The target is cofilin, with the sequence: MSSGVGVNVECLQAFEELKLRKKYKYIIFKMSDNLKEVVVEKTAETSTYPEFLENLPADEPRYAVYDFDYEKPGDGQRNKITFYSWTPDTSKIRQKMVYASSKDAIRRQLVGIAVEMQGTDLSEVDYDSVLEKASRFSTA

The starting antibody Fv, numbered sequentially along each chain, is: VH: QVQLVQSGAEVKKPGASVKVSCKASGYTFRNFAIHWVRQAPGQGLEWMGYILILTGETKYNEKFKGKATMTSDTSASTAYMELSSLRSDDTAVYYCARDTERSDYLLYWGQGTTVTVSS VL: DIVMTQSPSTLSASVGDRVTITCKASQSVGSYLAWYQQKPGKAPKLLISDASSLESGVPSRFSGSGSGTEFTLTISSLQPDDFATYFCQQVDRTPWTFGQGTKLEIK

Structure prediction before any mutation:
């Protein structure tokens, strides 16, 4: 067994609803209470980006995906699915370690992620930071 | 069975440095943090900080910033703590410890390494 | 930093006695509190986690209680093996801090 962390089937099911059917605007994942698997904590069918950020706890880690829409100058609307590894500095140390060691297990199952964000505070995952990374190869 | 085995006792002169090792076995080393705890003679316990093995992230108790440097060698399943510019008040037993699988409580401890600093 | 203050610093007791050791935090630590036992020349041994959860293999005569700022460790009927030094530790926020210790001595 790799790190011993599983991924609950609902995680991939929810992600596919977001990716293929556009049912969800975002999904928040967390470790189960026994730290043995990644589970879905919350889904949202609609959201603004600031509302999404309000769901990232100030002192607990999470993973998340957000269906990020943006406008490319001269080219119209674009979309990239963005993955988040949220690890606030004030998180419990064991949780920091578990989320760090489990990231590959969940990330590997989420085919279609175009942007990855790592955040220890909200400034690292704010709208402009994601926009900059999403637009990186978009020369006009 | 989880085991932490530390390097042997050290006697040093003031101004020298020392590097204590902590060899782990019985678990997947990279998946856990290693903490360091100091105990001066006849005194209580002081948490010095941690290293997250997988990422290399360290956090030091402010009291020990500049004194202690925590590193690891994952291929050897070994954590290290180096103390620099030793003074007589650095004389202590130094422990490495690992948390539980589910929480931050220190369940597994090395046997301790006595560092004595004298002229 | 959260200061952990234990009382008493030294406790003399006889086999069979009920003993209580108190730990007070300078700020609330919720239930993020551990108790350790340490014998001379040995590493600390975790007895209690989460203020009241007994670790596997620890005798049931040990119990912990409290939350917030005040915590107790109780040994219901003292045994010869229990003469040691006891430390509380908070793990709510870094730097993690220990109490100064309580030495439990034979009367």
């Amino acid at each position: 067994m790799s790190s011993g962390v599983g991924v609950n089937v609902e995680c991939l099911q929810a992600f596919e609803e977001l990716k293929l059917r556009k049912k969800y605007k975002y999904i928040i994942f967390k470790m189960s209470d026994n730290l043995k698997e990644v589970v879905v904590e919350k889904t949202a069918e609609t959201s603004t980006y600031p509302e999404f950020l309000e769901n990232l706890p100030a002192d607990e880690p999470r993973y998340a995906v957000y269906d990020f829409d943006y406008e490319k100058p001269g080219d119209g609307q674009r979309n990239k699915i963005t993955f988040y590894s949220w690890t606030p500095d004030t998180s419990k140390i064991r949780q920091k370690m578990v989320y760090a060691s489990s990231k590959d297990a969940i990330r590997r199952q989420l085919v279609g992620i175009a942007v990855e964000m790592q955040g220890t505070d909200l400034s690292e995952v704010d709208y402009d930071s994601v926009l900059e990374k999403a637009s990186r190869f978009s020369t006009a | 069975q989880v085991q932490l085995v530390q390097s042997g006792a050290e006697v040093k002169k003031p101004g020298a440095s020392v590097k204590v090792s902590c060899k782990a076995s019985g678990y997947t080393f990279r998946n856990f943090a290693i903490h360091w705890v100091r105990q001066a003679p006849g005194q209580g316990l002081e948490w010095m900080g941690y290293i997250l093995i997988l990422t290399g992230e360290t956090k030091y108790n402010e009291k020990f910033k500049g004194k202690a440097t925590m590193t690891s060698d994952t291929s050897a399943s070994t954590a290290y703590m180096e103390l620099s510019s030793l003074r007589s008040d650095d004389t202590a037993v130094y422990y490495c410890a690992r948390d539980t699988e589910r929480s931050d409580y220190l369940l597994y401890w090395g046997q301790g390494t006595t560092v004595t600093v004298s002229s | 930093d959260i200061v952990m203050t234990q009382s008493p610093s030294t406790l003399s007791a006889s086999v069979g006695d009920r003993v209580t050791i108190t730990c007070k935090a300078s700020q609330s630590v919720g239930s993020y509190l551990a108790w350790y036992q340490q014998k001379p020349g040995k590493a600390p041994k975790l007895l209690i986690s989460d203020a009241s959860s007994l670790e596997s293999g620890v005798p049931s005569r040990f119990s912990g209680s409290g939350s917030g700022t005040e915590f107790t460790l109780t040994i219901s009927s003292l045994q010869p093996d229990d003469f040691a030094t006891y430390f509380c530790q908070q793990v709510d926020r870094t730097p993690w801090t220990f109490g100064q210790g309580t030495k439990l001595e034979i009367k």

All structures and outcomes described here are model predictions, and none has been measured experimentally.

The first mutant is VH L54N/VL V91A. In the starting design, which is the initial baseline, VH L54 of CDR-H2 rests against the helical cofilin residues M97, A100 and S101, while VL V91 of CDR-L3 grazes cofilin K92. The pair is predicted to be strongly destabilizing for binding. No reliable bound structure emerges. A polar amide is probably a poor substitute for leucine on this largely nonpolar patch, although the VL mutation may share the blame.

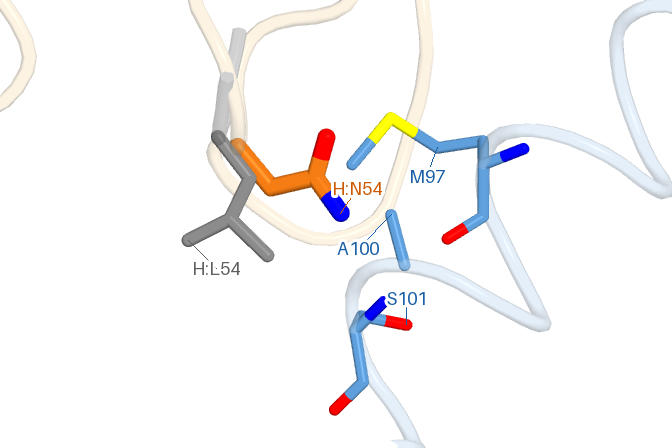
VH L54N beside cofilin M97, A100 and S101, with the old side chain in gray, the new one in orange and the target residues in blue. Dashes in these pictures mark polar contacts in a single prediction; the discussion ignores those that don't recur across predictions.

VH F32I/L52Y alters a CDR-H1 phenylalanine that lies against cofilin R94 and a CDR-H2 leucine that meets cofilin M97. Where these mutations are made, predicted affinity falls steeply. The Fv can no longer be placed with confidence. Isoleucine lacks the flat face that a ring offers to arginine, and tyrosine may be too large for the leucine's space; either could account for the loss.

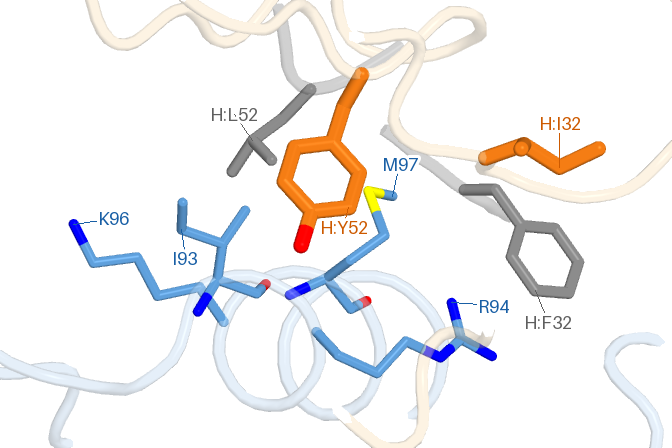
VH F32I/L52Y with cofilin I93, R94, K96 and M97.

VH S103G removes a CDR-H3 side chain from a position that only brushes cofilin R94. Modelled binding strength for this mutant seems far lower than for the baseline, and its binding mode is uncertain. So slight a contact does not explain the result. Glycine may instead loosen the loop, unsettling the nearby VH E101 and D104, which hydrogen-bond to the target.

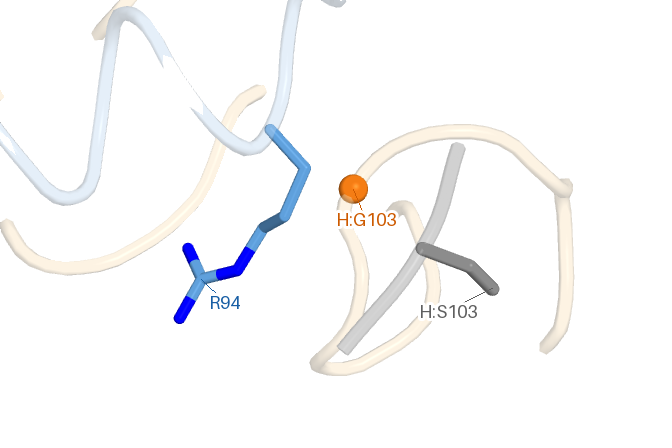
VH S103G near cofilin R94.

In VH I53V/D104N, the CDR-H2 isoleucine being replaced has marginal contact with cofilin M97. The CDR-H3 aspartate sits against cofilin K92 and I93 and hydrogen-bonds to the backbone of I93 and R94. Computed binding deteriorates sharply versus the baseline, leaving no dependable complex to inspect. A carboxylate is well suited to the exposed backbone NH groups at the start of a helix, and neutral asparagine would plausibly hold them less well, though its effect is not isolated here.

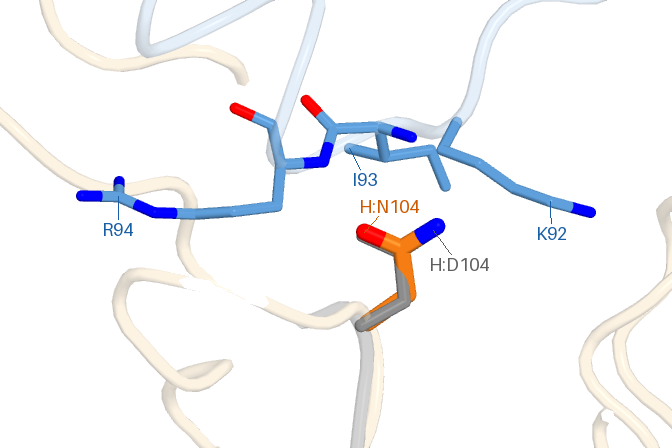
VH D104N with cofilin K92, I93 and R94.

VH A33Y/R102S enlarges a CDR-H1 alanine that just reaches cofilin I93 and M97. It also shortens a CDR-H3 arginine that lies along cofilin's loop residues N34 and L35 and hydrogen-bonds to the backbone of cofilin D33. With this pair, predicted binding comes out much weaker than for the baseline. The bound orientation is unresolved, so crowding by the tyrosine and lost coverage of the loop both remain possible causes.

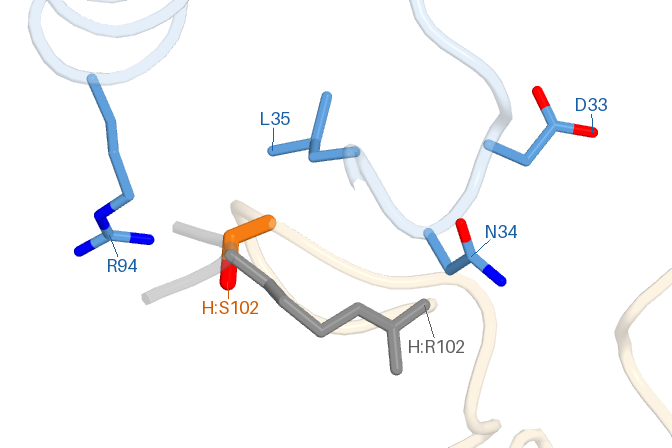
VH R102S with cofilin D33, N34, L35 and R94.

VL S52T adds a methyl group at a CDR-L2 position with no persistent target contact. With it in place, cofilin is predicted to be engaged about as well as by the baseline. The threonine also stays clear of the target, which probably explains the indifference. The starting design remains the baseline.

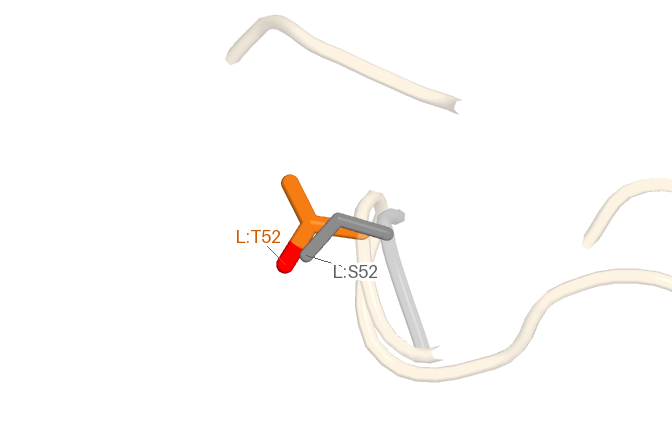
VL S52T, with no cofilin residue close enough to be drawn.

VH N31E/T58A changes a CDR-H1 asparagine that touches cofilin S3 and hydrogen-bonds through its own backbone to cofilin R94, together with a CDR-H2 threonine that makes no lasting contact. The computed verdict is that the pair stabilizes binding, and it becomes the baseline. VH E31 keeps the asparagine's contacts, VH A58 makes none, and a salt bridge between VH E57 and cofilin K96 disappears. These contacts do not explain the gain. Added negative charge near a basic stretch of cofilin may help, but neither mutation can be credited alone.

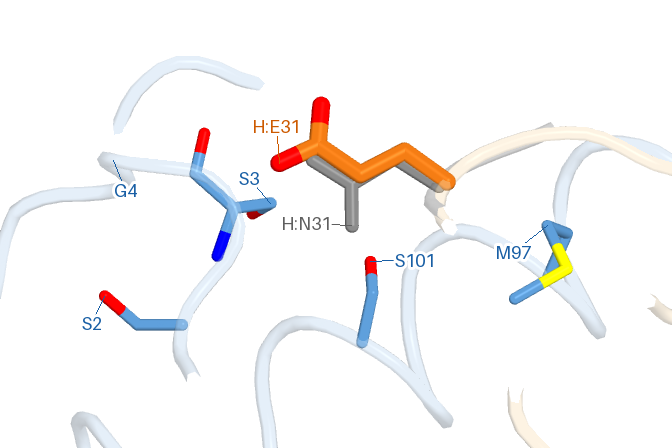
VH N31E with cofilin S2, S3, G4, M97 and S101.

VH L52V/VL Y32F trims the leucine that meets cofilin M97 and removes the hydroxyl from a CDR-L1 tyrosine lying against cofilin K92. With these substitutions, expected affinity drops far below that of the baseline, and no trustworthy binding geometry is found. Valine may be too short to reach the methionine. Taken with VH L52Y, this suggests a site sized for leucine, although each replacement is accompanied by a second mutation.

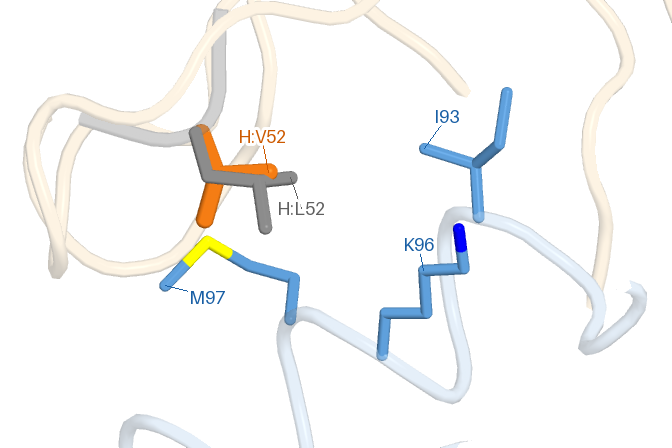
VH L52V with cofilin I93, K96 and M97.

VH R102L/VL E55Q replaces the CDR-H3 arginine, which in the current baseline simply rests on cofilin N34 and L35, and neutralizes a CDR-L2 glutamate with no regular target contact. Predicted binding strength appears higher than for the baseline, and both mutations are carried forward. VH L102 covers the same loop residues, VL Q55 remains out of contact, and VH E57 now lies near the like-charged cofilin D89. Leucine may supply the packing without bringing a positive charge near cofilin R94, though the VL mutation could also contribute.

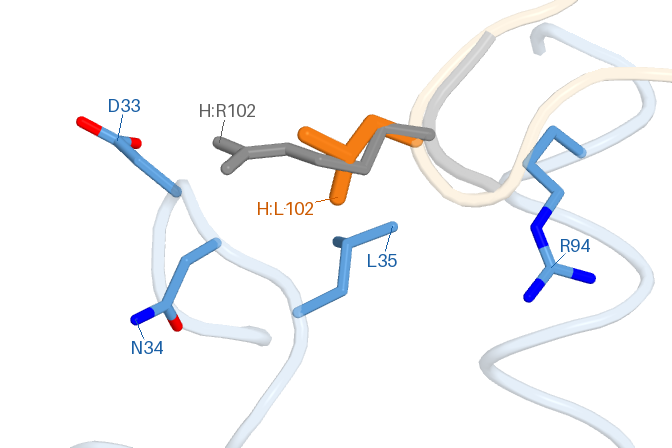
VH R102L with cofilin D33, N34, L35 and R94.

VH T100D introduces an acid at a CDR-H3 position that skims cofilin R94. Modelled binding holds steady versus the baseline, and the mutation is not retained. The aspartate's contact is as slight as the threonine's, so its charge is presumably not positioned to pair with the arginine.

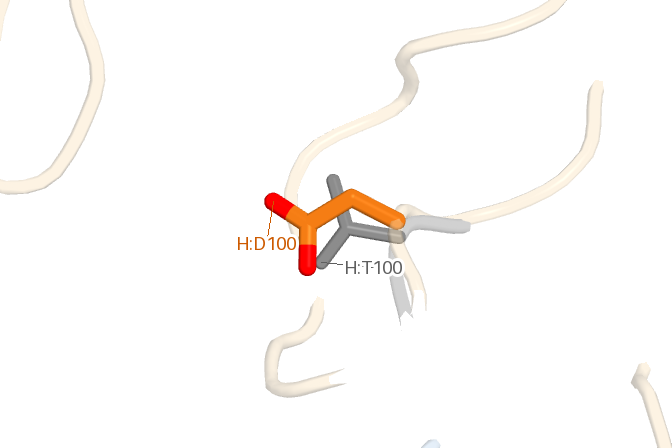
VH T100D, with no cofilin residue near enough to be shown.

VH S103G is next made in the current baseline, where the serine again has only glancing contact with cofilin R94. With glycine here, computed binding comes out far weaker, and the Fv has no well-defined placement. The same result from a single mutation in two backgrounds strengthens the inference that this serine supports the conformation of CDR-H3.

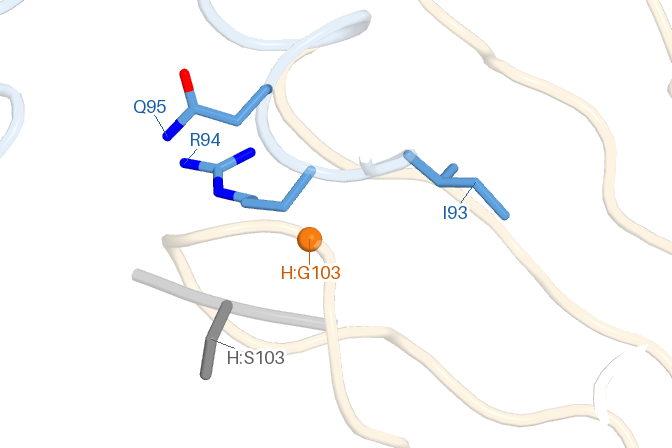
VH S103G with cofilin I93, R94 and Q95.

VH D99S exchanges a CDR-H3 aspartate that presses against cofilin R94 for a smaller, neutral residue. With serine in place, cofilin is predicted to be engaged better than by the baseline, and this mutant becomes the new baseline. VH S99 only grazes the arginine, and VH E57 is no longer close to cofilin D89. Despite its complementary charge, the aspartate forms no salt bridge with the arginine in the model, so it may pay a cost for partial burial that serine avoids. Relief of the like-charge pairing may also help.

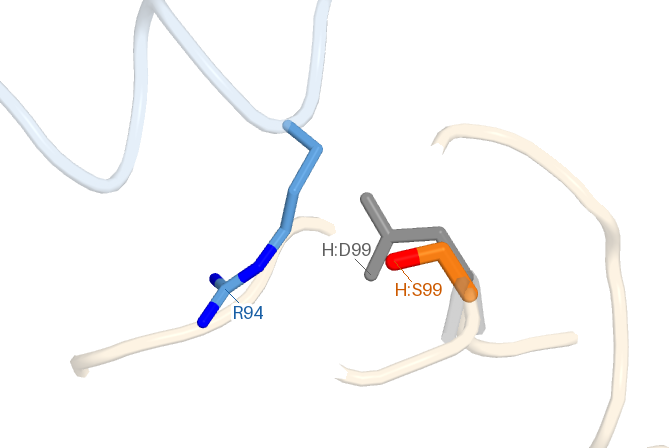
VH D99S beside cofilin R94.

VH L102Y puts an aromatic ring in place of the leucine covering cofilin N34 and L35. The mutation is predicted to destabilize binding, so the leucine stays. Tyrosine touches the same residues, and the contacts alone do not account for the difference. A moderately sized aliphatic side chain may fit this loop more closely than a rigid, bulkier ring.

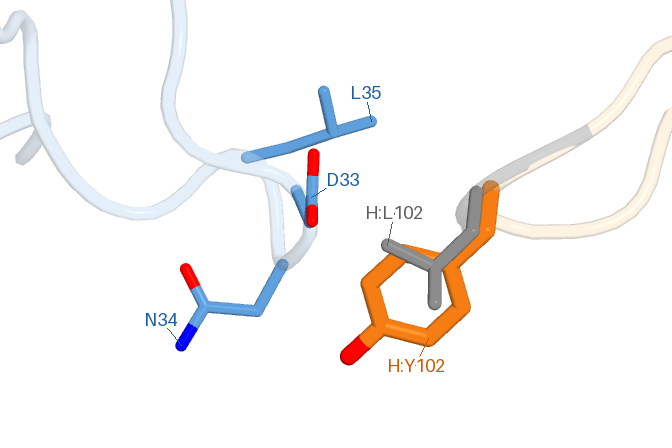
VH L102Y with cofilin D33, N34 and L35.

VH R30M/Y50W changes a CDR-H1 arginine that leans on cofilin M1 and a CDR-H2 tyrosine that flanks cofilin I93 while hydrogen-bonding to cofilin K96. Where both are made, computed affinity declines steeply. VH M30 loses the contact with the target's N terminus and only brushes cofilin M97. VH W50 still meets cofilin I93 but no longer bonds to the lysine. Tryptophan has no hydroxyl to accept that bond, which is a plausible cause, although the two losses cannot be separated.

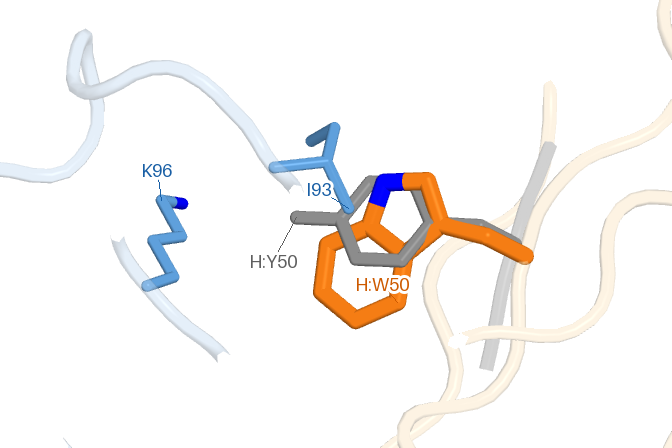
VH Y50W with cofilin I93 and K96.

VH T100E/D104A alters two CDR-H3 residues: the threonine at the edge of cofilin R94, and the aspartate that contacts cofilin K92 and I93 and binds the backbone of I93 and R94. Expected binding strength is far lower than for the baseline, with no convincing complex. Alanine cannot make the aspartate's side-chain hydrogen bonds. Since an acid is tolerated in VH T100D, the alanine is the likelier cause.

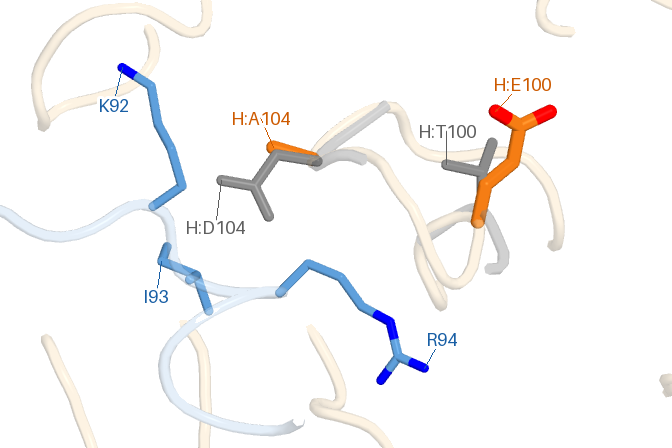
VH T100E/D104A with cofilin K92, I93 and R94.

VH E31M/D104Y replaces the same aspartate along with the CDR-H1 glutamate, whose backbone hydrogen-bonds to cofilin R94. Predicted binding deteriorates greatly versus the baseline, and the new contacts cannot be assigned reliably. Tyrosine is probably too bulky to approach the target backbone as aspartate does, and losing the glutamate's charge may add to the cost. Every mutant lacking VH D104 fares much worse, though each carries another mutation.

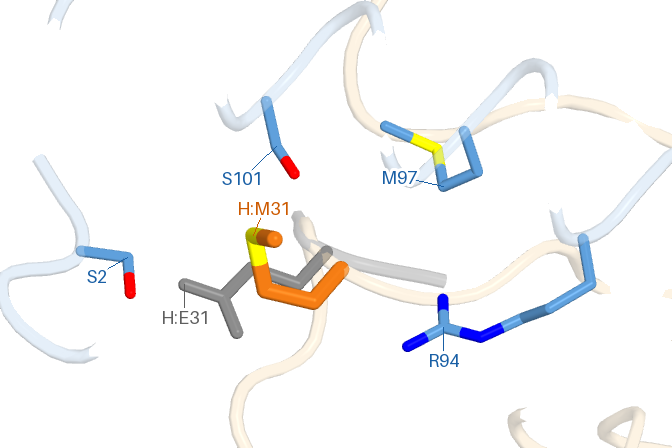
VH E31M with cofilin S2, R94, M97 and S101.

VH L54W/S99A enlarges the leucine lying on cofilin M97, A100 and S101 and removes the hydroxyl from the serine that grazes cofilin R94. With both in place, the modelled Fv engages the target about as well as the baseline, which is kept. VH W54 contacts cofilin M97 and S101 but not A100, and VH A99 has no consistent contact. Unless opposing effects cancel, the first site seems to accept a larger hydrophobic residue and the second another small, neutral one.

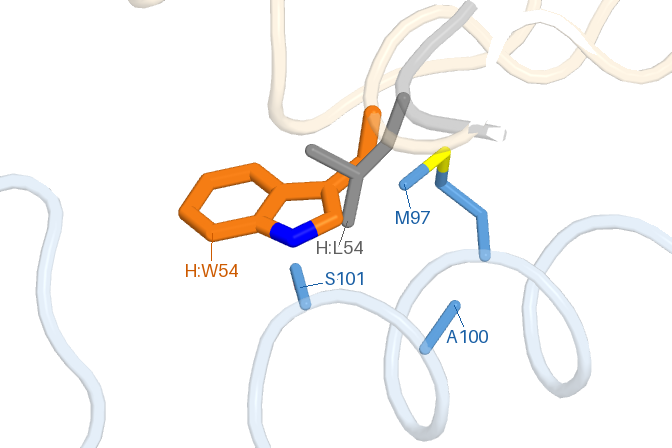
VH L54W with cofilin M97, A100 and S101.

The best design overall carries VH N31E/T58A/D99S/R102L and VL E55Q, and is predicted to bind far better than the starting Fv, with a confidently modelled interface. Its sequence is: VH: QVQLVQSGAEVKKPGASVKVSCKASGYTFREFAIHWVRQAPGQGLEWMGYILILTGEAKYNEKFKGKATMTSDTSASTAYMELSSLRSDDTAVYYCARSTELSDYLLYWGQGTTVTVSS VL: DIVMTQSPSTLSASVGDRVTITCKASQSVGSYLAWYQQKPGKAPKLLISDASSLQSGVPSRFSGSGSGTEFTLTISSLQPDDFATYFCQQVDRTPWTFGQGTKLEIK

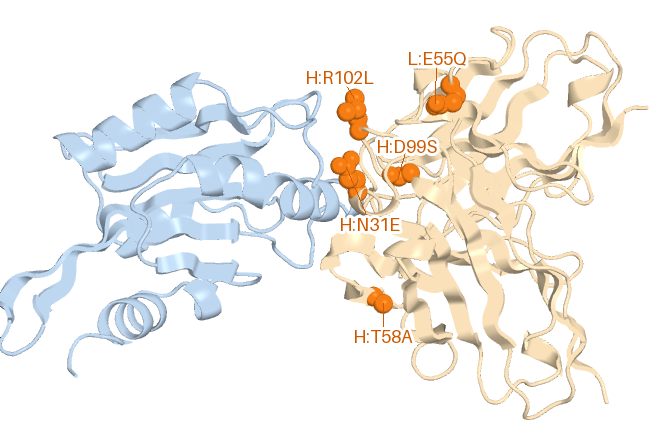
The whole final complex, with cofilin in pale blue, the Fv in pale orange and the side chains that differ from the start as orange spheres.

The predictions favor a binder organized around cofilin K92 and the helix running from I93 to S101. At the start of that helix they favor an aspartate at VH 104 to bond with the target backbone, with serine beside it at VH 103. Cofilin I93 is surrounded by the rings of VH H35, VH Y50 and VL W96, and the tyrosine also hydrogen-bonds to cofilin K96. Cofilin K92 is met by the aromatic VL Y32 and by a salt bridge from VL D92, whereas cofilin R94 is held by the ring of VH F32 and the backbones of VH E31 and E101. Hydrophobic side chains suit the remaining patches: leucines at VH 52 and 54 around cofilin M97, and leucine at VH 102 against cofilin N34 and L35.

Charge appears to help only where it is well placed, since a small neutral residue is preferred to aspartate at VH 99 and an acid at VH 100 adds no predicted affinity. The clearest substitutions to avoid are glycine at VH 103 and, less severely, tyrosine at VH 102. On the less direct evidence of paired mutations, the predictions also disfavor replacing VH D104 or Y50, resizing VH L52, and putting a small polar residue at VH 54.